Binder design against a bacterial glyoxalase-family protein

The surface covered by the binder consisted mainly of two helices and their neighbouring loops, where small nonpolar side chains lay among several glutamates. It belonged to a bacterial glyoxalase/fosfomycin resistance/dioxygenase domain-containing protein, and the binder was a 66-residue miniprotein that made contact through two helices of its own.

Target sequence: MVKAHRSQHSIQLAVSQLVVTEAFYAGILELPIRRSFSAPGAPEHLIVDMEGISLIFVEEGDVIRTHPILEHRFGMFPKGVGLTLHFEVQDIEGIRDAILEEDMEILYHLEEKPYGVKEMWCFDPDGYLIALEEPTVRRSKAGR

Starting binder: MLTEEEARTLLRILAREFHAARQSGDSNGEDRRQLRRLLVRLALAFFRDQRREMRRRNRRARQRRR

Predicted structure:
Amino acid sequence: MVKAHRSQHSIQLAVSQLVVTEAFYAGILELPIRRSFSAPGAPEHLIVDMEGISLIFVEEGDVIRTHPILEHRFGMFPKGVGLTLHFEVQDIEGIRDAILEEDMEILYHLEEKPYGVKEMWCFDPDGYLIALEEPTVRRSKAGR
Amino acid sequence: MLTEEEARTLLRILAREFHAARQSGDSNGEDRRQLRRLLVRLALAFFRDQRREMRRRNRRARQRRR
Repeated sequence: MVKAHRSQHSIQLAVSQLVVTEAFYAGILELPIRRSFSAPGAPEHLIVDMEGISLIFVEEGDVIRTHPILEHRFGMFPKGVGLTLHFEVQDIEGIRDAILEEDMEILYHLEEKPYGVKEMWCFDPDGYLIALEEPTVRRSKAGR
Repeated sequence: MLTEEEARTLLRILAREFHAARQSGDSNGEDRRQLRRLLVRLALAFFRDQRREMRRRNRRARQRRR
């Protein structure tokens, strides 16, 4: 089935260790992430498909190999200064607990906002700024 | 005692099994949660010192830039 409108836009982010990125986004945030590569021996990358855009994580060593002129722009922390990634998540309290257990940085601690979301801001393993939210709309029947 | 290459291989296997468990739905929540926990703890713990060292190097570089 061919969709009438398909996104062809993507943002590529370099990361230091792809397996660490995978653990954070798939394991802690539980986002729908998939691996991709075009052929045996080709570098793997991770893809998070978001509405209208794809977020692609690539290991910085692979970027440097492909584009040696960029080498001095990598190896630094934090990455992505000026970029904020916004995600809707499930079980934001569990995510907060996992982030604290792994001694990862929190910018704004988990707080319920008057407009019906729980919100938390943190950093991924490479220092990319992450804004997380979970709606407080009651999906379970616990209040009934 | 794991080398970095061995750790990366193990973590890729764990990630594959975690994703397979998530997609199946039937093998279900307990196995998926255990695989997730292993993936997260091992990946983040194993590379934690490397990430902290990179942070220290970056702070020193910024201080020298002035």

Nothing was measured in a laboratory: both the structures and the effects of the mutations were computed. Each mutant was made from the current lead, the best design up to that point, and compared with it. All mutations were in the binder.

Mutant 1. R16D left predicted binding essentially unchanged. The arginine, in the binder's first helix, had made no lasting contact, whereas the aspartate formed a salt bridge with target R35. Binder R41 and L44 also gained contacts on the target. Even so, the new charge pair brought no net benefit, perhaps because exposed charges are already well solvated by water. The starting design remained the lead.

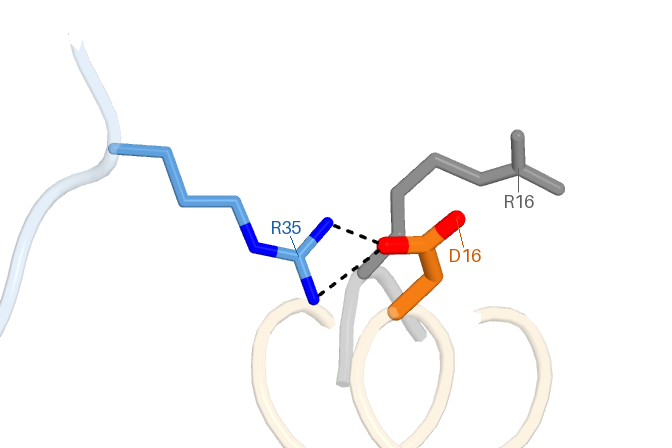
R16D beside target R35, with the old side chain in gray, the new one in orange and target residues in blue. The close-ups each come from a single predicted structure, whose polar contacts are dashed; the text goes by what most predictions agree on, which may be fewer bonds.

Mutant 2. H19W with V40I ranked lower and was dropped. In the first helix, H19 had hydrogen-bonded to target E22, and in the second, V40 had rested against target G27, I28 and E102. The mutant could not be placed reliably on the target, so its contacts offered no explanation. Both side chains had grown, but this pair alone could not show which was responsible.

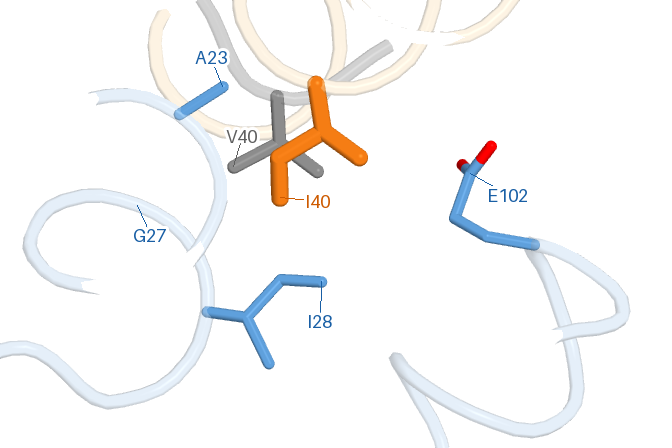
V40I with target A23, G27, I28 and E102.

Mutant 3. L11I scored level with the current lead and was not kept. Leucine and isoleucine at this first-helix position both packed against target V19, and binder R12 now touched that valine too. The contact apparently accepted either shape of aliphatic side chain.

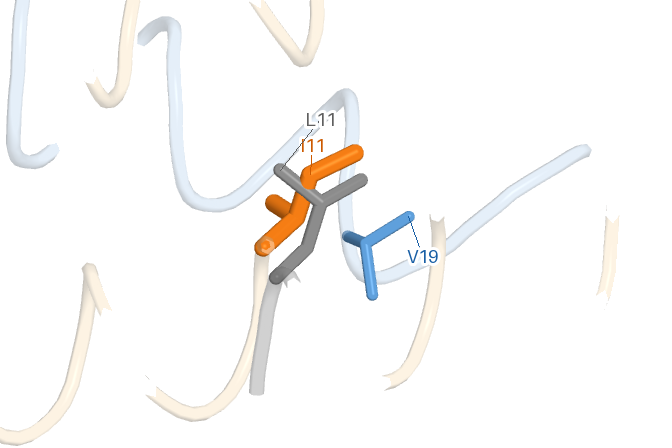
L11I next to target V19.

Mutant 4. F18Y with V40I improved predicted binding and became the current lead. The tyrosine kept the phenylalanine's packing on target A26 and added a hydrogen bond to that residue's backbone, which a ring without a hydroxyl could not offer. I40 covered target G27, I28 and E102, as the valine had, and binder R36 gained a hydrogen bond to the backbone of target I28. Neither mutation could be credited alone, but the tolerance of V40I here suggested that H19W had been the problem in mutant 2.

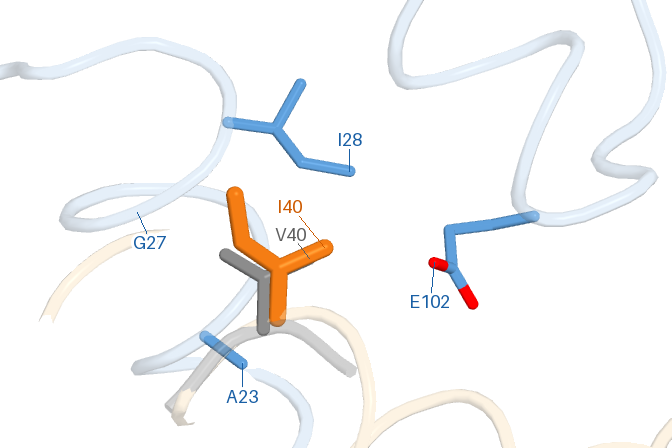
V40I among target A23, G27, I28 and E102.

Mutant 5. R12Y with R36T scored below the current lead and was discarded. The tyrosine still lay against target R35 and removed a pairing of like charges, but it exchanged the salt bridge to target E44 for a hydrogen bond. In the second helix, R36 had formed a salt bridge with target E30 and hydrogen bonds to the backbone of target G27 and I28, while the short threonine held no stable contact. The binder shifted, and its R22 and R32 also lost their interactions with target E30. A weakened hold on this acidic loop was a plausible cause.

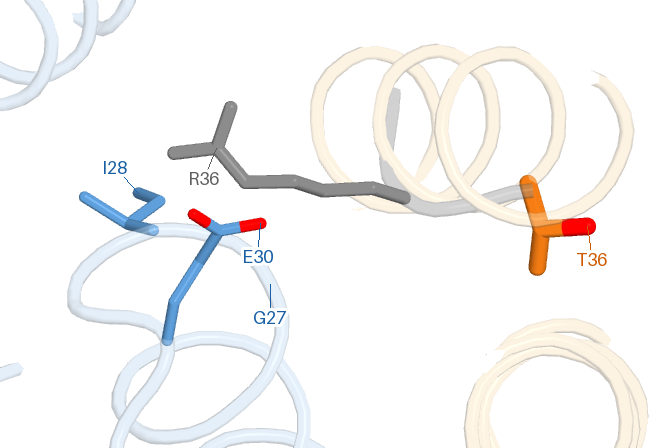
R36T near target G27, I28 and E30.

Mutant 6. R8S, R22V and R36L together reduced predicted binding sharply, and none was retained. Binder R8 had hydrogen-bonded to target Q17, R22 to the backbone of target E30 and L31, and R36 had engaged target G27, I28 and E30. No dependable bound arrangement emerged for the mutant. Valine and leucine side chains cannot donate hydrogen bonds, so the loss of both arginines around target E30 may have mattered most.

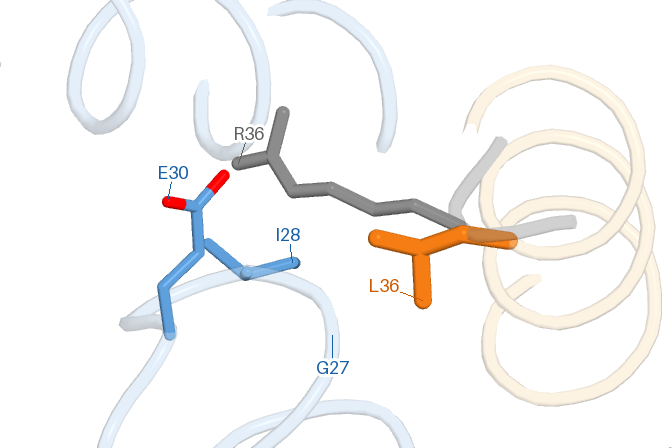
R36L with target G27, I28 and E30.

Mutant 7. Y18H with R48A ranked far lower, leaving the lead as it was. Y18 had packed on target A26 and hydrogen-bonded to its backbone, whereas R48, in the second helix, had only grazed target E102. The mutant's position on the target was too uncertain to interpret. The shorter histidine was the more obvious suspect, although removing a positive charge near an acidic surface could also have contributed.

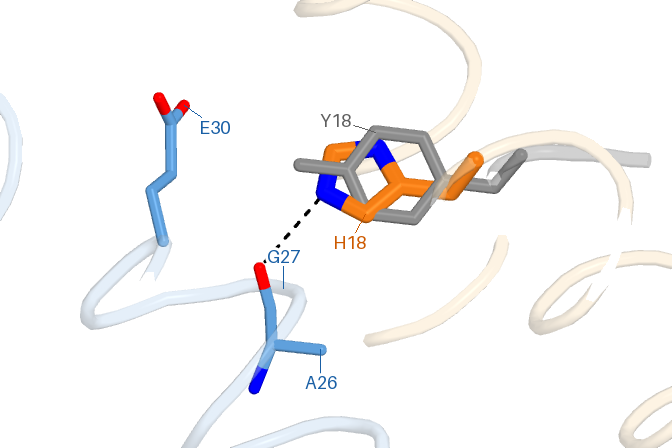
Y18H beside target A26, G27 and E30.

Mutant 8. L39W ranked higher and took over as the current lead. The leucine, in the second helix, had packed only on target A23, but the tryptophan spread across target E22, A23, A26 and G27. Alanine and glycine leave room on a helix surface, and the broad indole ring probably filled it. Binder R48 gained a salt bridge to target E102, while binder A15 drew away from target E22 and binder Y18 gave up target A26, hydrogen-bonding to target E30 instead. Because the mutation came alone, the gain could be assigned to it.

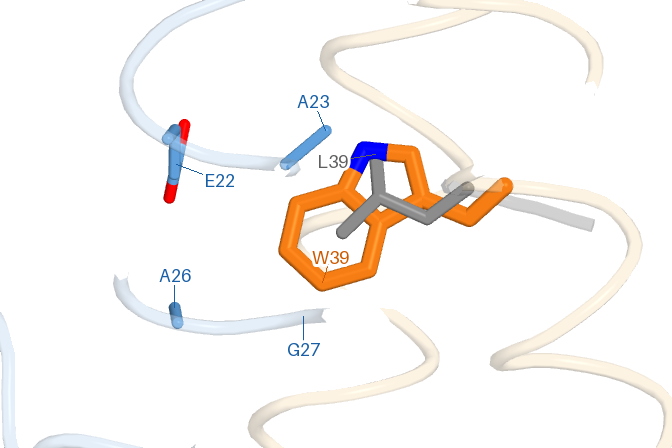
L39W over target E22, A23, A26 and G27.

Mutant 9. With R8I and Q50L, predicted binding was about the same, and the pair was set aside. Position 8 traded a hydrogen bond to target Q17 for packing on target V19. In the second helix, L50 packed against target Q17, which the glutamine had only brushed. Binder F46 picked up target Q17 and V20, while binder F47 moved from target Q17 and V19 toward P125. The gains and losses seemed to cancel.

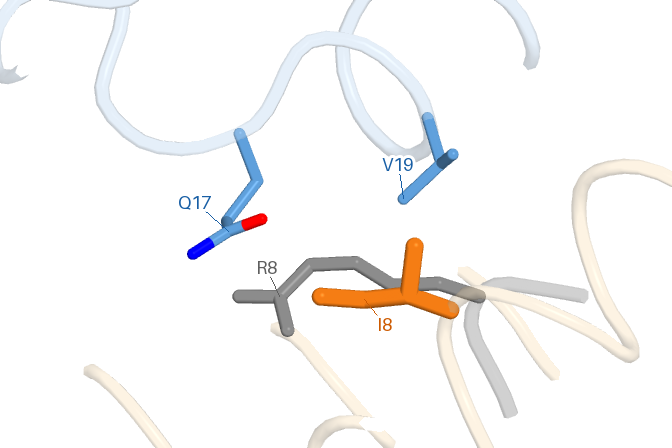
R8I with target Q17 and V19.

Mutant 10. A43L, N58L and R62L, all in the second helix, scored far below the current lead and were rejected. L43 pressed on target V20 and A23, which the alanine had scarcely reached. L58 lost the asparagine's hydrogen bond to the backbone of target F77 but packed on target F77, P78, E105 and F123. Position 62 stayed marginal. The binder shifted, and its E4, R22 and R41 lost contacts with target Q17, E30 and E101, respectively. The added bulk may have levered it out of a better fit.

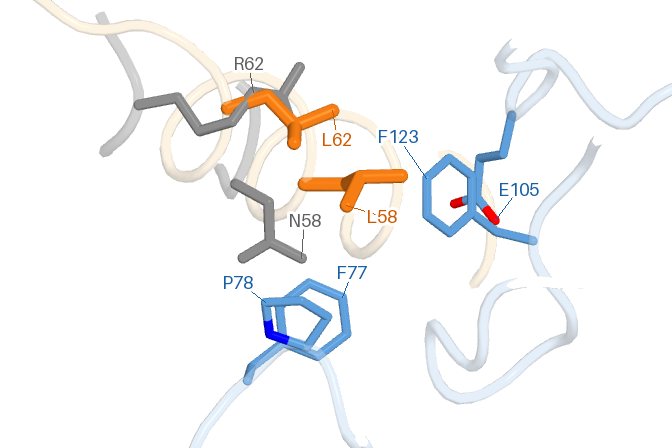
N58L and R62L near target F77, P78, E105 and F123, with the old binder laid onto the new pose.

Mutant 11. L11I, R36D and R41D ranked much worse and went no further. I11 still packed on target V19, and that mutation had been neutral in mutant 3, which pointed to the charge reversals. D36 kept none of the arginine's contacts with target G27, I28 and E30. In the same helix, D41 replaced a salt bridge to target E101 with a negative charge close to target E101 and E102. Repulsion from these glutamates was a likely penalty.

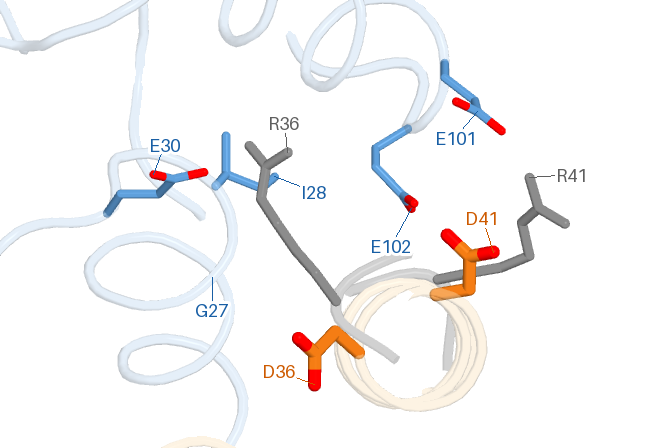
R36D and R41D with target G27, I28, E30, E101 and E102.

Mutant 12. Predicted binding was greatly reduced by L11A, R12A and A15V, so the lead stood. A11 hardly reached target V19, A12 lost the salt bridge to target E44, and V15 made only glancing contact with target E22 and R35. Binder E4, H19 and R22 lost hydrogen bonds as well. Shortening the two long side chains probably loosened the first helix as a whole.

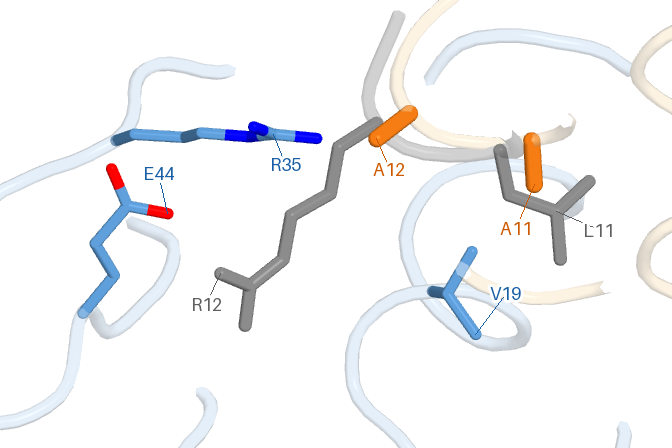
R12A and L11A beside target V19, R35 and E44.

Mutant 13. R36L, F47W and Q50E ranked well below the current lead, by a large margin, and were abandoned. L36 touched target G27 but lacked the arginine's polar bonds, and binder Y18 and R22 also let go of target E30. In the second helix, F47 had covered target Q17, V19 and V20, yet the larger tryptophan packed only on V20. E50 made no lasting contact. Every replacement of binder R36 had now accompanied a loss, though always alongside other mutations.

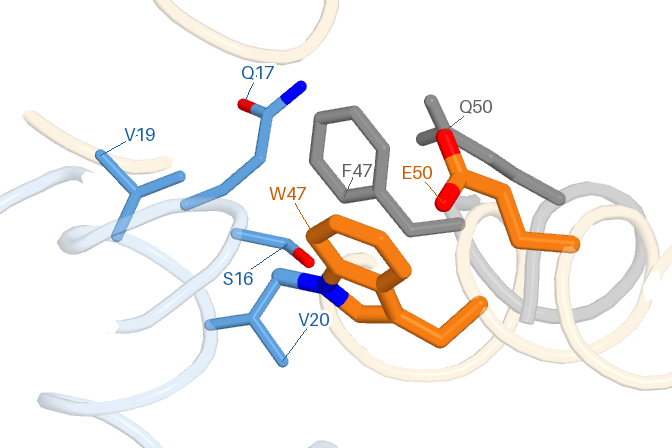
F47W and Q50E near target S16, Q17, V19 and V20.

Mutant 14. R8I alone made no appreciable difference to predicted binding and was not adopted. As in mutant 9, a hydrogen bond to target Q17 gave way to packing on target V19. The arginine was therefore replaceable, which made the mutations at 22 and 36 likelier culprits in mutant 6, although serine at 8 was never tested separately.

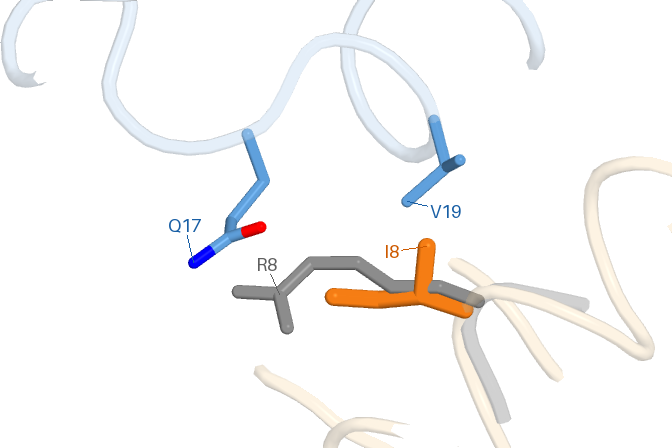
R8I beside target Q17 and V19.

Mutant 15. L11M, R12F and R62K scored far lower and were not carried forward. M11 packed on target V20 as well as V19, and K62 lost only a faint contact with target P78. F12 lay against target R35 but could not pair with target E44. Binder F47 also slipped off target Q17 and V19. Tyrosine, alanine and phenylalanine at 12 had all appeared in lower-ranking mutants, suggesting that the salt bridge outweighed any repulsion from target R35.

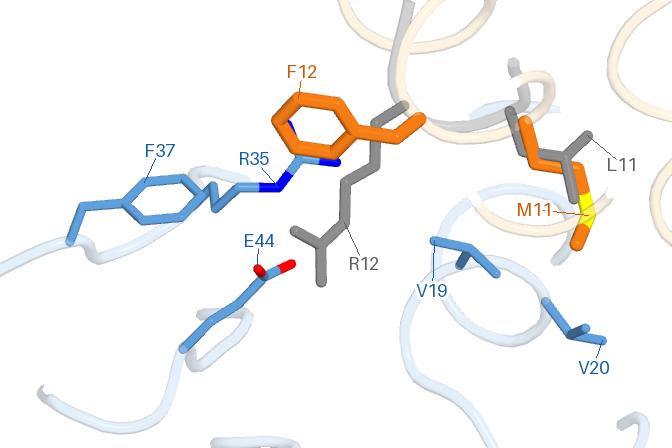
R12F and L11M with target V19, V20, R35, F37 and E44.

Mutant 16. H19Y, F47N and N58E improved predicted binding and gave a new lead. Y19 preserved the hydrogen bond to target E22 and added packing on target E22 and A26, so its hydroxyl and ring may have suited this site better than the tryptophan of mutant 2. The smaller N47 touched only target V20, while binder F46 gained target Q17 and V19, and binder R12 gained target V19. E58 lost the asparagine's contacts with target M76 and F77, implying that these were dispensable here. The share of each mutation remained unknown.

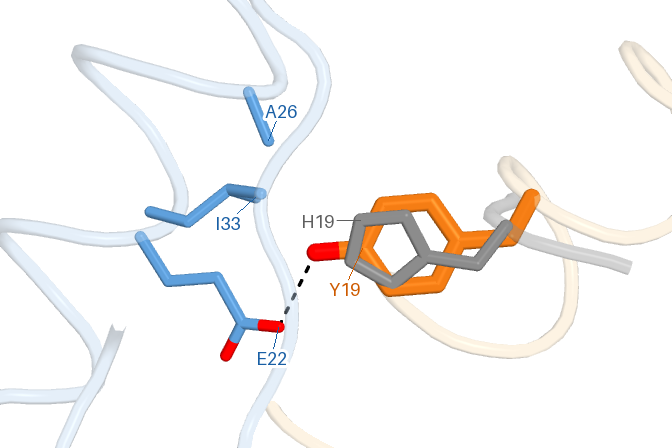
H19Y with target E22, A26 and I33.

Mutant 16 was the best design overall. It carried F18Y, H19Y, L39W, V40I, F47N and N58E, had a confidently predicted interface and ranked far above the starting binder.

Final binder: MLTEEEARTLLRILAREYYAARQSGDSNGEDRRQLRRLWIRLALAFNRDQRREMRRRERRARQRRR

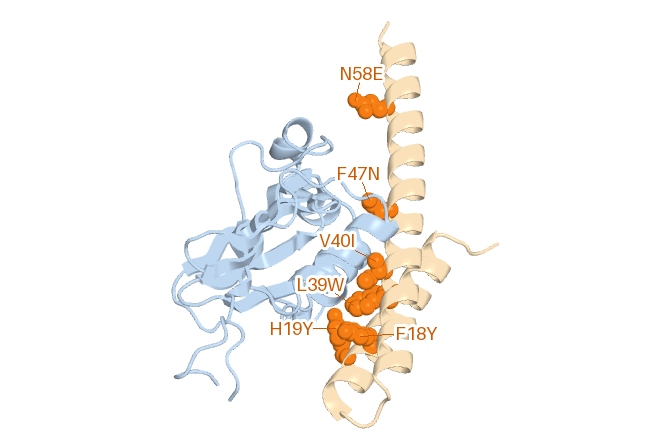
The final complex, with the target in pale blue, the binder in pale orange and the side chains that differ from the start as orange spheres.

The predictions favored broad coverage of the target helix bearing E22, A23, A26 and G27, most clearly by tryptophan at binder position 39. Tyrosines at binder 18 and 19, hydrogen-bonded to target E30 and E22, belonged to successful combinations. Nonpolar side chains completed the interface: leucine or isoleucine at binder 11 against target V19, I40 against target G27 and I28, L44 against target M104, and F46 against target V19 and V20.

Around this core, the predictions favored arginines facing the target's glutamates, with binder R12 at target E44, R36 at target E30 and the nearby backbone, and R41 at target E101 and E102. Binder position 8 was more permissive. The changes to avoid, judging from combined mutants, were replacing those arginines, especially with acidic residues, shrinking binder 11 or 18, and adding bulk at binder 43 or 47.